Mutating a nanobody against a cold shock domain protein

The starting design is a nanobody of 120 residues, modelled against the beta strands and adjoining loops of a cold shock domain-containing protein from Vibrionaceae. Every structure and binding outcome here is a computer prediction, with nothing measured.

Target sequence: MANHRGYITVYEPLKGIGFIRRDRGKDVFLHYSNLDCPEESIIPGAYVTFELKDTPKGPRAEKIQVIGSID

Starting nanobody: QVQLQESGGGLVQAGGSLRLSCAASGSISTILAEDWDRQAPGKQRELVATIIDDGSTKYADSVKGRFTISRDNAKNTVYLQMNSLKPEDTAVYYCNAIAYRDNGRHASYWGQGTQVTVSS

Modelled complex:
């Protein structure tokens, strides 16, 4: 179940990478292959849900979906 | 916190090959992605290739099939193998790393660049 939330701080379409900021913890790494939404919707400020995967290099997001905007 | 040093540039004839190296030092355990960019005189810096920590790669259309990015984890070094070089590949090539800062925010770190000149 995708029960983690945050907002997009940056997404670089040419690289296919970005970051999700949370209330607490490290920025979460986003790779375009893990999107469950149109790539075009991944813009700074978009609010997302995701599954969190802890890796030796840090947290990664999987099954990323846009759920709204951050107020 | 991350230092990058490019090497391997030089003068080469069209159709030739070069391999660029980018050696990383400092807080290298936090590196999430590396890329090669290039900038020709009077032009904007452009992405050439990127590699993330799981080995996934992306390439600019202008270099697909000719350039290969790779990583040697034992040496903390990223390579750009450039084949079938053309005069339009002439540029300063920069290495970039994306890593975590101490506060958990991401940041980019750049090398000083290495000149590649391709003559006809």
């Amino acid at each position: 179940m995708a029960n983690h939330r945050g907002y997009i701080t940056v997404y670089e379409p040419l690289k296919g990478i970005g970051f999700i900021r949370r209330d607490r913890g490290k920025d979460v790494f986003l790779h375009y292959s893990n999107l469950d939404c149109p790539e075009e919707s991944i813009i700074p400020g978009a609010y997302v849900t995701f599954e969190l995967k802890d890796t030796p290099k840090g947290p990664r997001a999987e099954k990323i979906q846009v759920i709204g905007s951050i107020d | 916190q991350v230092q990058l040093q490019e090497s391997g540039g030089g003068l080469v004839q069209a159709g030739g090959s070069l391999r660029l190296s980018c050696a990383a030092s400092g807080s290298i355990s936090t590196i999430l992605a590396e890329d090669w960019d290039r900038q020709a005189p009077g032009k904007q810096r452009e992405l050439v290739a990127t590699i993330i920590d799981d080995g996934s790669t992306k390439y600019a259309d202008s270099v697909k099939g000719r350039f290969t990015i790779s990583r040697d984890n034992a040496k903390n070094t990223v390579y750009l193998q450039m084949n079938s070089l053309k005069p339009e590949d002439t540029a300063v090539y920069y290495c970039n790393a994306i890593a975590y800062r101490d506060n958990g925010r991401h940041a980019s770190y750049w090398g000083q660049g290495t000149q590649v000149t391709v003559s006809s």

Numbering is sequential along each chain. The binder's Leu32 in CDR1, Ile52 in CDR2 and Ile98 in CDR3 cover an aromatic patch formed by target Phe19, Phe29 and His31. Around it, binder Asp35, Asp53 and Arg105 make salt bridges with target Lys15, Arg60 and Asp27, respectively. Binder Tyr100, Gly104 and His106 also hydrogen-bond to that Asp27. Each trial mutates the running best, initially this design, and is compared with it.

Trial 1, D35I/Y100K, is predicted to impair binding severely. It removes the binder's salt bridge to target Lys15, along with the tyrosine that lies against target Lys26 and Asp27. Losing an acid and adding a lysine may suit this lysine-rich surface poorly, but the variant cannot be placed reliably, so its contacts are unknown.

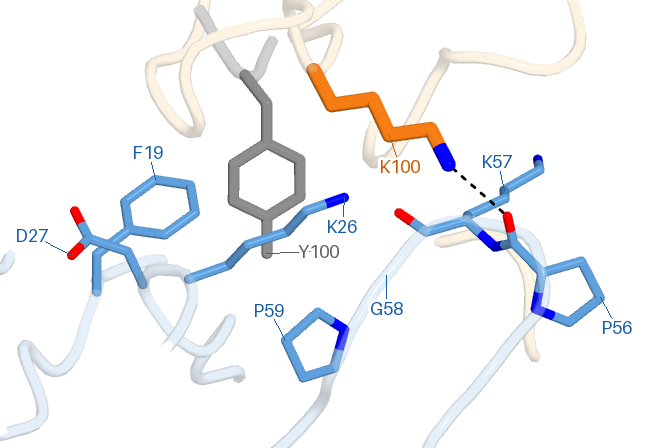
Y100K near target Phe19, Lys26 and Asp27, with the old side chain gray, the new one orange and target residues blue. Only one of the repeated predictions is pictured each time, with dashes for its possible hydrogen bonds; only those that persist from model to model count as bonds in the text.

Trial 2, L32V/I98V, is favored by the calculation and becomes the running best. Both valines keep their predecessors' aromatic partners, although Val32 no longer reaches target Lys57. Binder Tyr100 now also meets target Phe19, suggesting that one or both smaller side chains let the ring settle onto the patch.

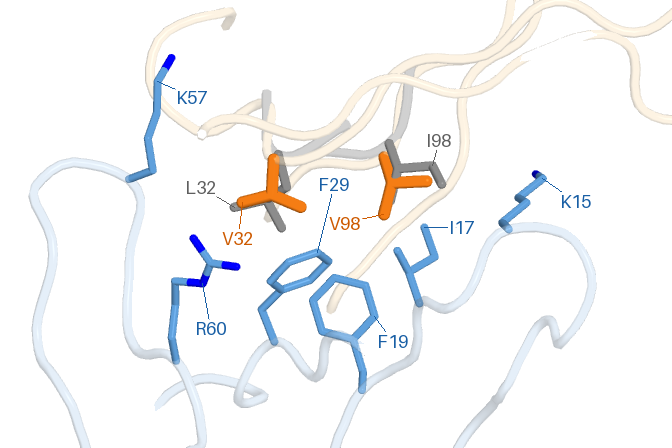
L32V and I98V beside target Phe19, Phe29 and Lys57.

With I52G/Y100F in trial 3, predicted binding is weaker. Glycine gives up Ile52's contacts with target Phe29 and His31. Phe100 reaches target Phe29, Gly58 and Pro59 but lacks the tyrosine's hydrogen bond to the target Asp27 backbone. The new ring contacts apparently do not cover these losses.

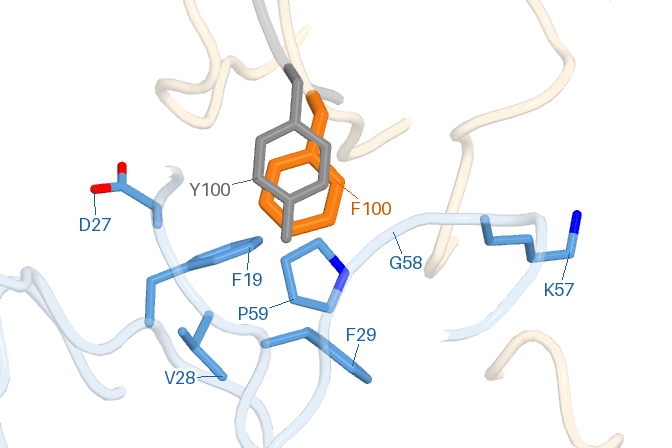
Y100F among target Phe19, Asp27, Phe29 and Pro59.

Trial 4, G104K/R105K, is expected to reduce affinity. Lys104 keeps the backbone hydrogen bond with target Asp27 and adds nothing. Lys105 loses the salt bridge to that residue while staying near target Arg21, so a likely repulsion remains without the attraction that offset it.

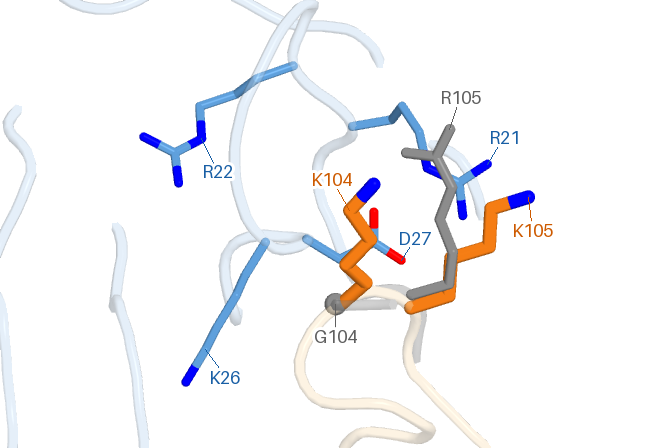
G104K and R105K near target Arg21, Lys26 and Asp27.

The calculation disfavors S29I/R105G in trial 5. Like the serine before it, Ile29 only grazes the loop around target Lys57. Gly105 removes the positive charge beside target Arg21, but also the salt bridge to target Asp27, and binder His106 loses its backbone hydrogen bond there. Arginine seems worth keeping despite its positive neighbor.

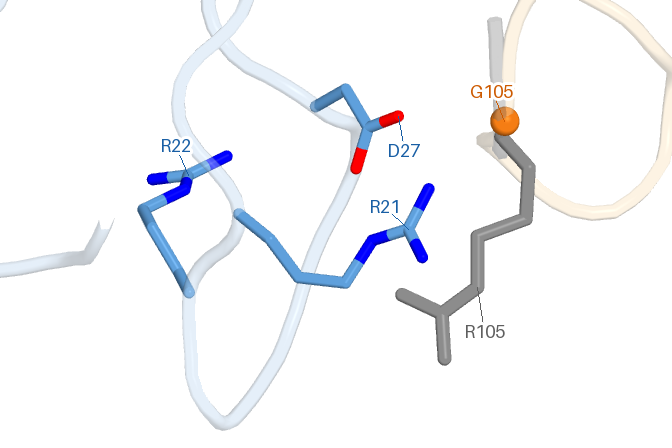
R105G beside target Arg21, Arg22 and Asp27.

Trial 6, I31F/G104S, is predicted to be very damaging. Phe31 has as little contact with target Lys57 as the isoleucine had, while Ser104 keeps the backbone bond to target Asp27 and adds contact with target Lys26. Elsewhere, binder Thr50 and Lys58 lose touch with target Lys15. These modest changes do not readily explain so large a drop.

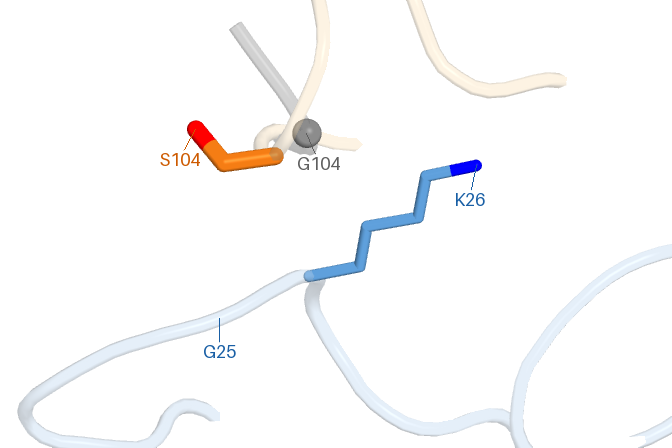
G104S next to target Gly25 and Lys26.

In trial 7, I52M/D54R is predicted to impair binding. Met52 stays against target His31 but exchanges target Phe29 for Ile17. Arg54 puts a positive charge near target Arg60, which the aspartate only brushed. Either repulsion or poorer coverage of the aromatic patch could be responsible.

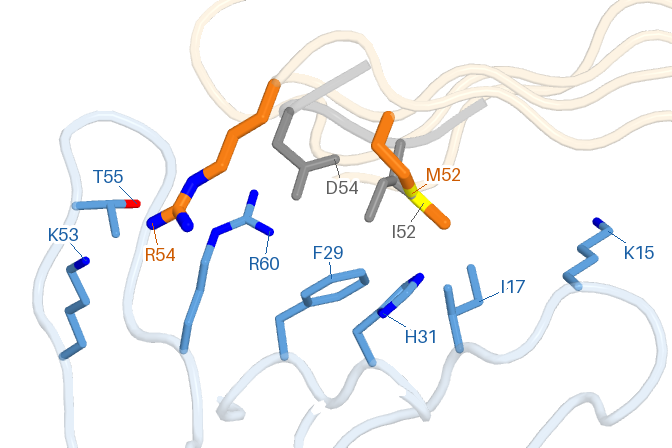
I52M and D54R with target Ile17, Phe29, His31 and Arg60.

Trial 8, V32L/H106P, is expected to enhance affinity, and both mutations are carried forward. The restored Leu32 regains target Lys57. Pro106 rests against target Phe19 and Asp27, giving up the histidine's contact with target Val10 and its backbone hydrogen bond to Asp27. Proline may compensate by stiffening CDR3 in a suitable shape, though its effect cannot be separated from the leucine's.

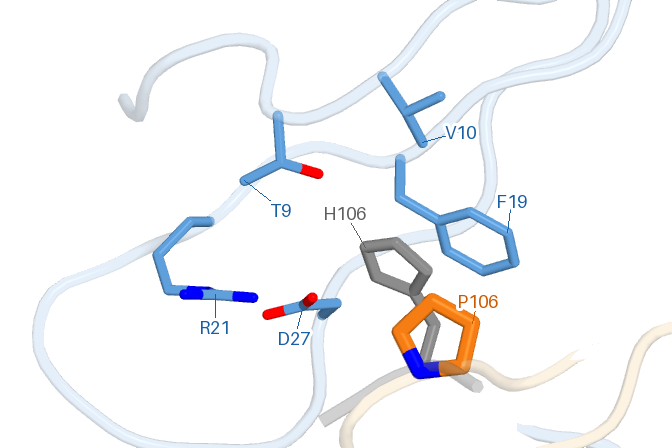
H106P near target Val10, Phe19 and Asp27.

Trial 9 introduces V98Q/G104R, and predicted binding weakens. Gln98 leaves target Phe19, and binder Tyr100 loses its packing against target Phe19 and Asp27. Arg104 gains a hydrogen bond to the target Gly25 backbone, but a polar contact at the rim is probably a poor exchange for nonpolar contact at the center.

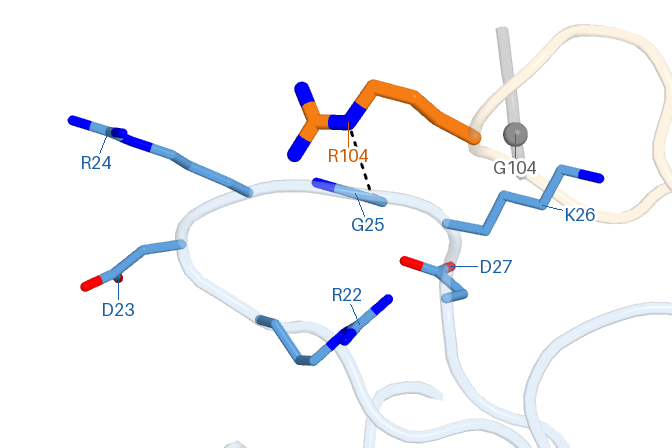
G104R alongside target Gly25, Lys26 and Asp27.

Trial 10, D53K/Y100T, is strongly disfavored by the calculation. Lysine reverses the charge that paired with target Arg60, and threonine is probably too short to span target Phe19, Lys26, Asp27 and Pro59 as Tyr100 does. Both explanations rest on the old contacts, because the variant has no dependable modelled arrangement.

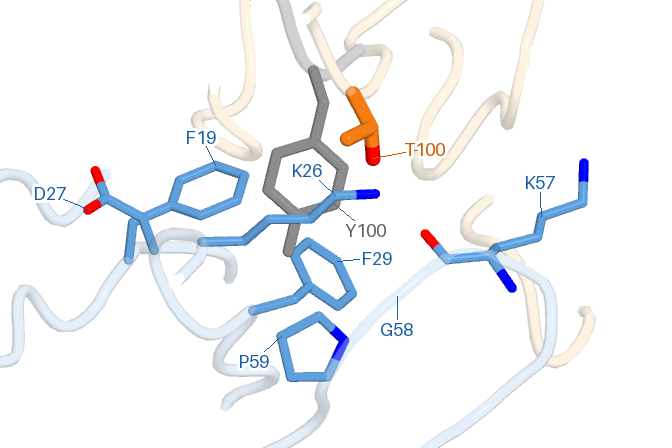
Y100T, laid onto the earlier design's pose, near target Phe19, Lys26, Asp27 and Pro59.

For L32Y/D35G in trial 11, predicted binding is much weaker. Tyr32 keeps the leucine's partners, adds target Gly58 and hydrogen-bonds to the target Pro59 backbone. Gly35, however, loses the salt bridge to target Lys15. That loss, the bulkier ring or both may outweigh the added contacts.

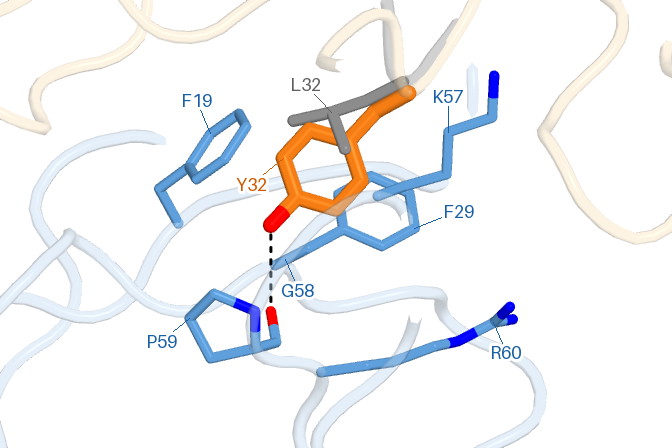
L32Y among target Phe19, Phe29, Gly58 and Pro59.

Trial 12, I31L/G104T, is predicted to be damaging. In the running best, Ile31 makes a backbone hydrogen bond to target Lys57, which Leu31 lacks. Thr104 preserves the backbone bond with target Asp27, but a branched residue may strain a loop shape that glycine adopts easily.

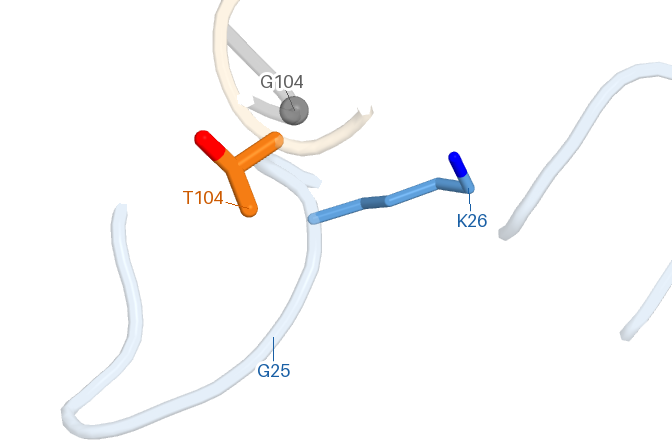
G104T beside target Gly25 and Lys26.

In trial 13, L32F/V98L is expected to reduce affinity sharply. Phe32 holds target Phe29 but loses Phe19 and Lys57, while Leu98 stays on target Phe19. A hydrogen bond from binder Asn96 to target Lys15 also disappears. Both new side chains are nonpolar and larger, which suggests that fit matters more here than added hydrophobic surface.

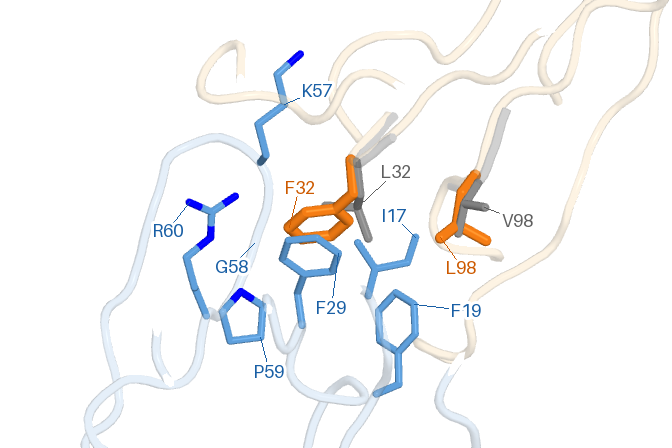
L32F and V98L near target Phe19, Phe29 and Lys57.

Trial 14, D53Y/N103D, is predicted to improve binding and gives a new running best. Tyr53 replaces the salt bridge to target Arg60 with a hydrogen bond, keeps target Lys57 and reaches target Phe29. Binder Ser29 also gains a backbone hydrogen bond to that lysine. Position 103 makes no lasting contact before or after, so the tyrosine offers the more visible explanation, although Asp103 could help by preserving the binder's net charge.

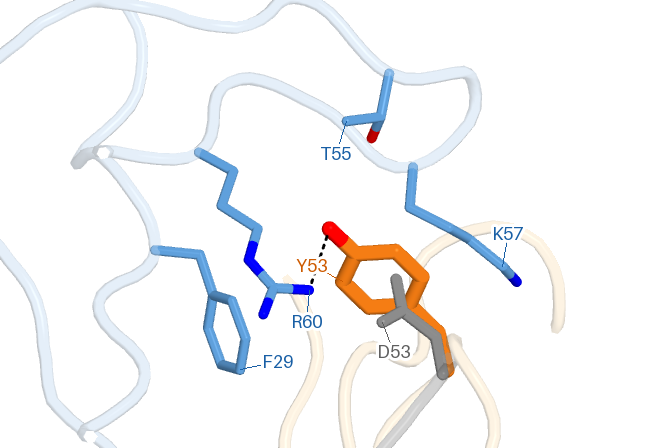
D53Y with target Phe29, Lys57 and Arg60.

Trial 15, D54V/P106F, is heavily disfavored by the calculation. Valine removes a salt bridge that Asp54 now makes with target Arg60, and phenylalanine puts a large ring where proline fits against target Phe19 and Asp27. The modelled complex is too uncertain to show what replaces those contacts.

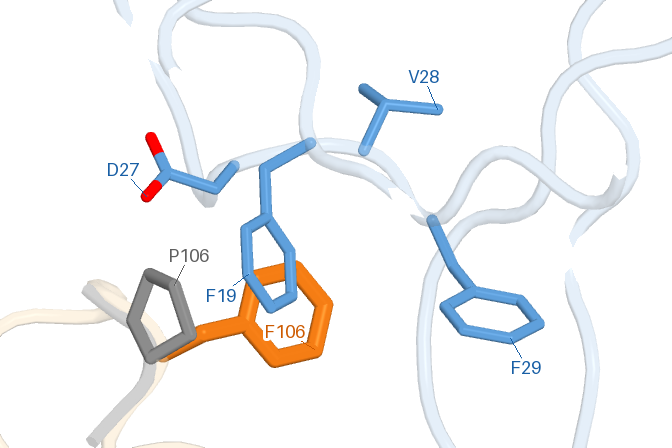
P106F near target Phe19, Asp27 and Phe29.

With L32Q/P106Y, trial 16 gives weaker predicted binding. Gln32 stays on the aromatic patch and hydrogen-bonds to the target Lys57 backbone, while Tyr106 recovers target Val10 and a backbone bond to target Asp27. Binder Ser29 and Ile31, however, lose their hydrogen bonds to Lys57. A looser CDR1, a polar amide on the patch or the missing proline could each contribute.

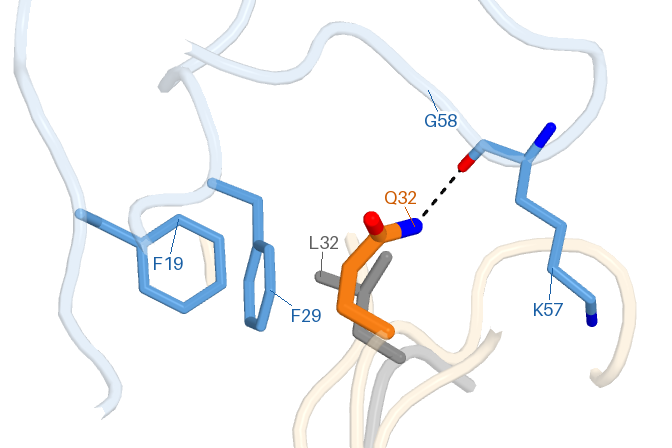
L32Q beside target Phe19, Phe29 and Lys57.

Trial 17, T50F/P106N, is expected to reduce affinity. Phe50 keeps target Lys15 and adds Ile17, and Asn106 keeps target Phe19 while hydrogen-bonding to Asp27. These gains do not explain the result, though it fits the idea that proline helps shape the loop.

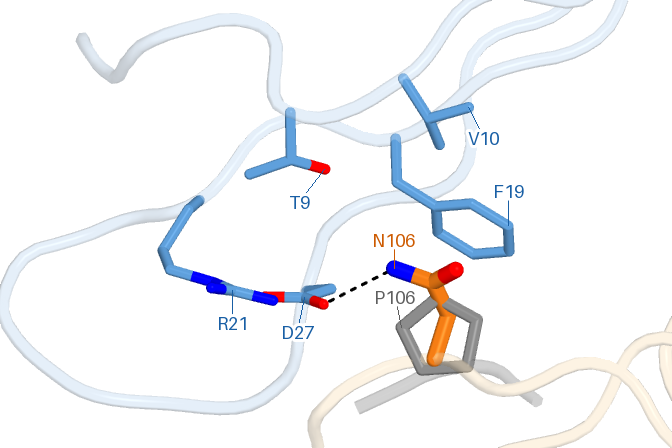
P106N with target Val10, Phe19 and Asp27.

The best design overall comes from trial 14, and its predicted binding is much stronger than that of the start, with a confidently modelled interface. It carries D53Y/I98V/N103D/H106P, position 32 having returned to leucine.

Final nanobody: QVQLQESGGGLVQAGGSLRLSCAASGSISTILAEDWDRQAPGKQRELVATIIYDGSTKYADSVKGRFTISRDNAKNTVYLQMNSLKPEDTAVYYCNAVAYRDDGRPASYWGQGTQVTVSS

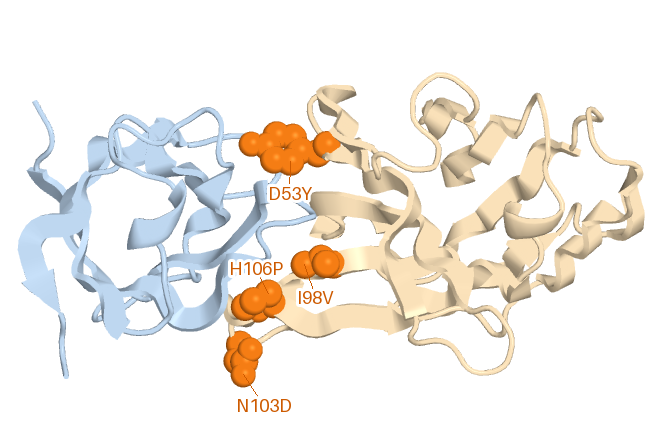
The final complex, with the target pale blue, the binder pale orange and the side chains of D53Y/I98V/N103D/H106P as orange spheres.

The predictions favor a binder that covers target Phe19, Phe29 and His31 with modestly sized nonpolar side chains: leucine or valine at 32, isoleucine at 52, valine at 98 and proline at 106. Tyrosines at binder positions 53 and 100 suit the edges of this patch, where each touches a phenylalanine and also makes a hydrogen bond. Around it, the favored design pairs binder Asp35, Asp54 and Arg105 with target Lys15, Arg60 and Asp27. Backbone hydrogen bonds tie CDR1 to target Lys57, and binder Gly104 to target Asp27.

Because the mutations come in pairs, advice on any single binder position is an inference. Within that limit, the predictions argue against removing the charges at 35, 54 or 105, adding positive charge near the target's lysines and arginines, placing aromatic or polar side chains at 32, or replacing Tyr100 or Gly104. They favor a close fit on the aromatic patch, with its surrounding polar bonds intact, over simply adding contacts.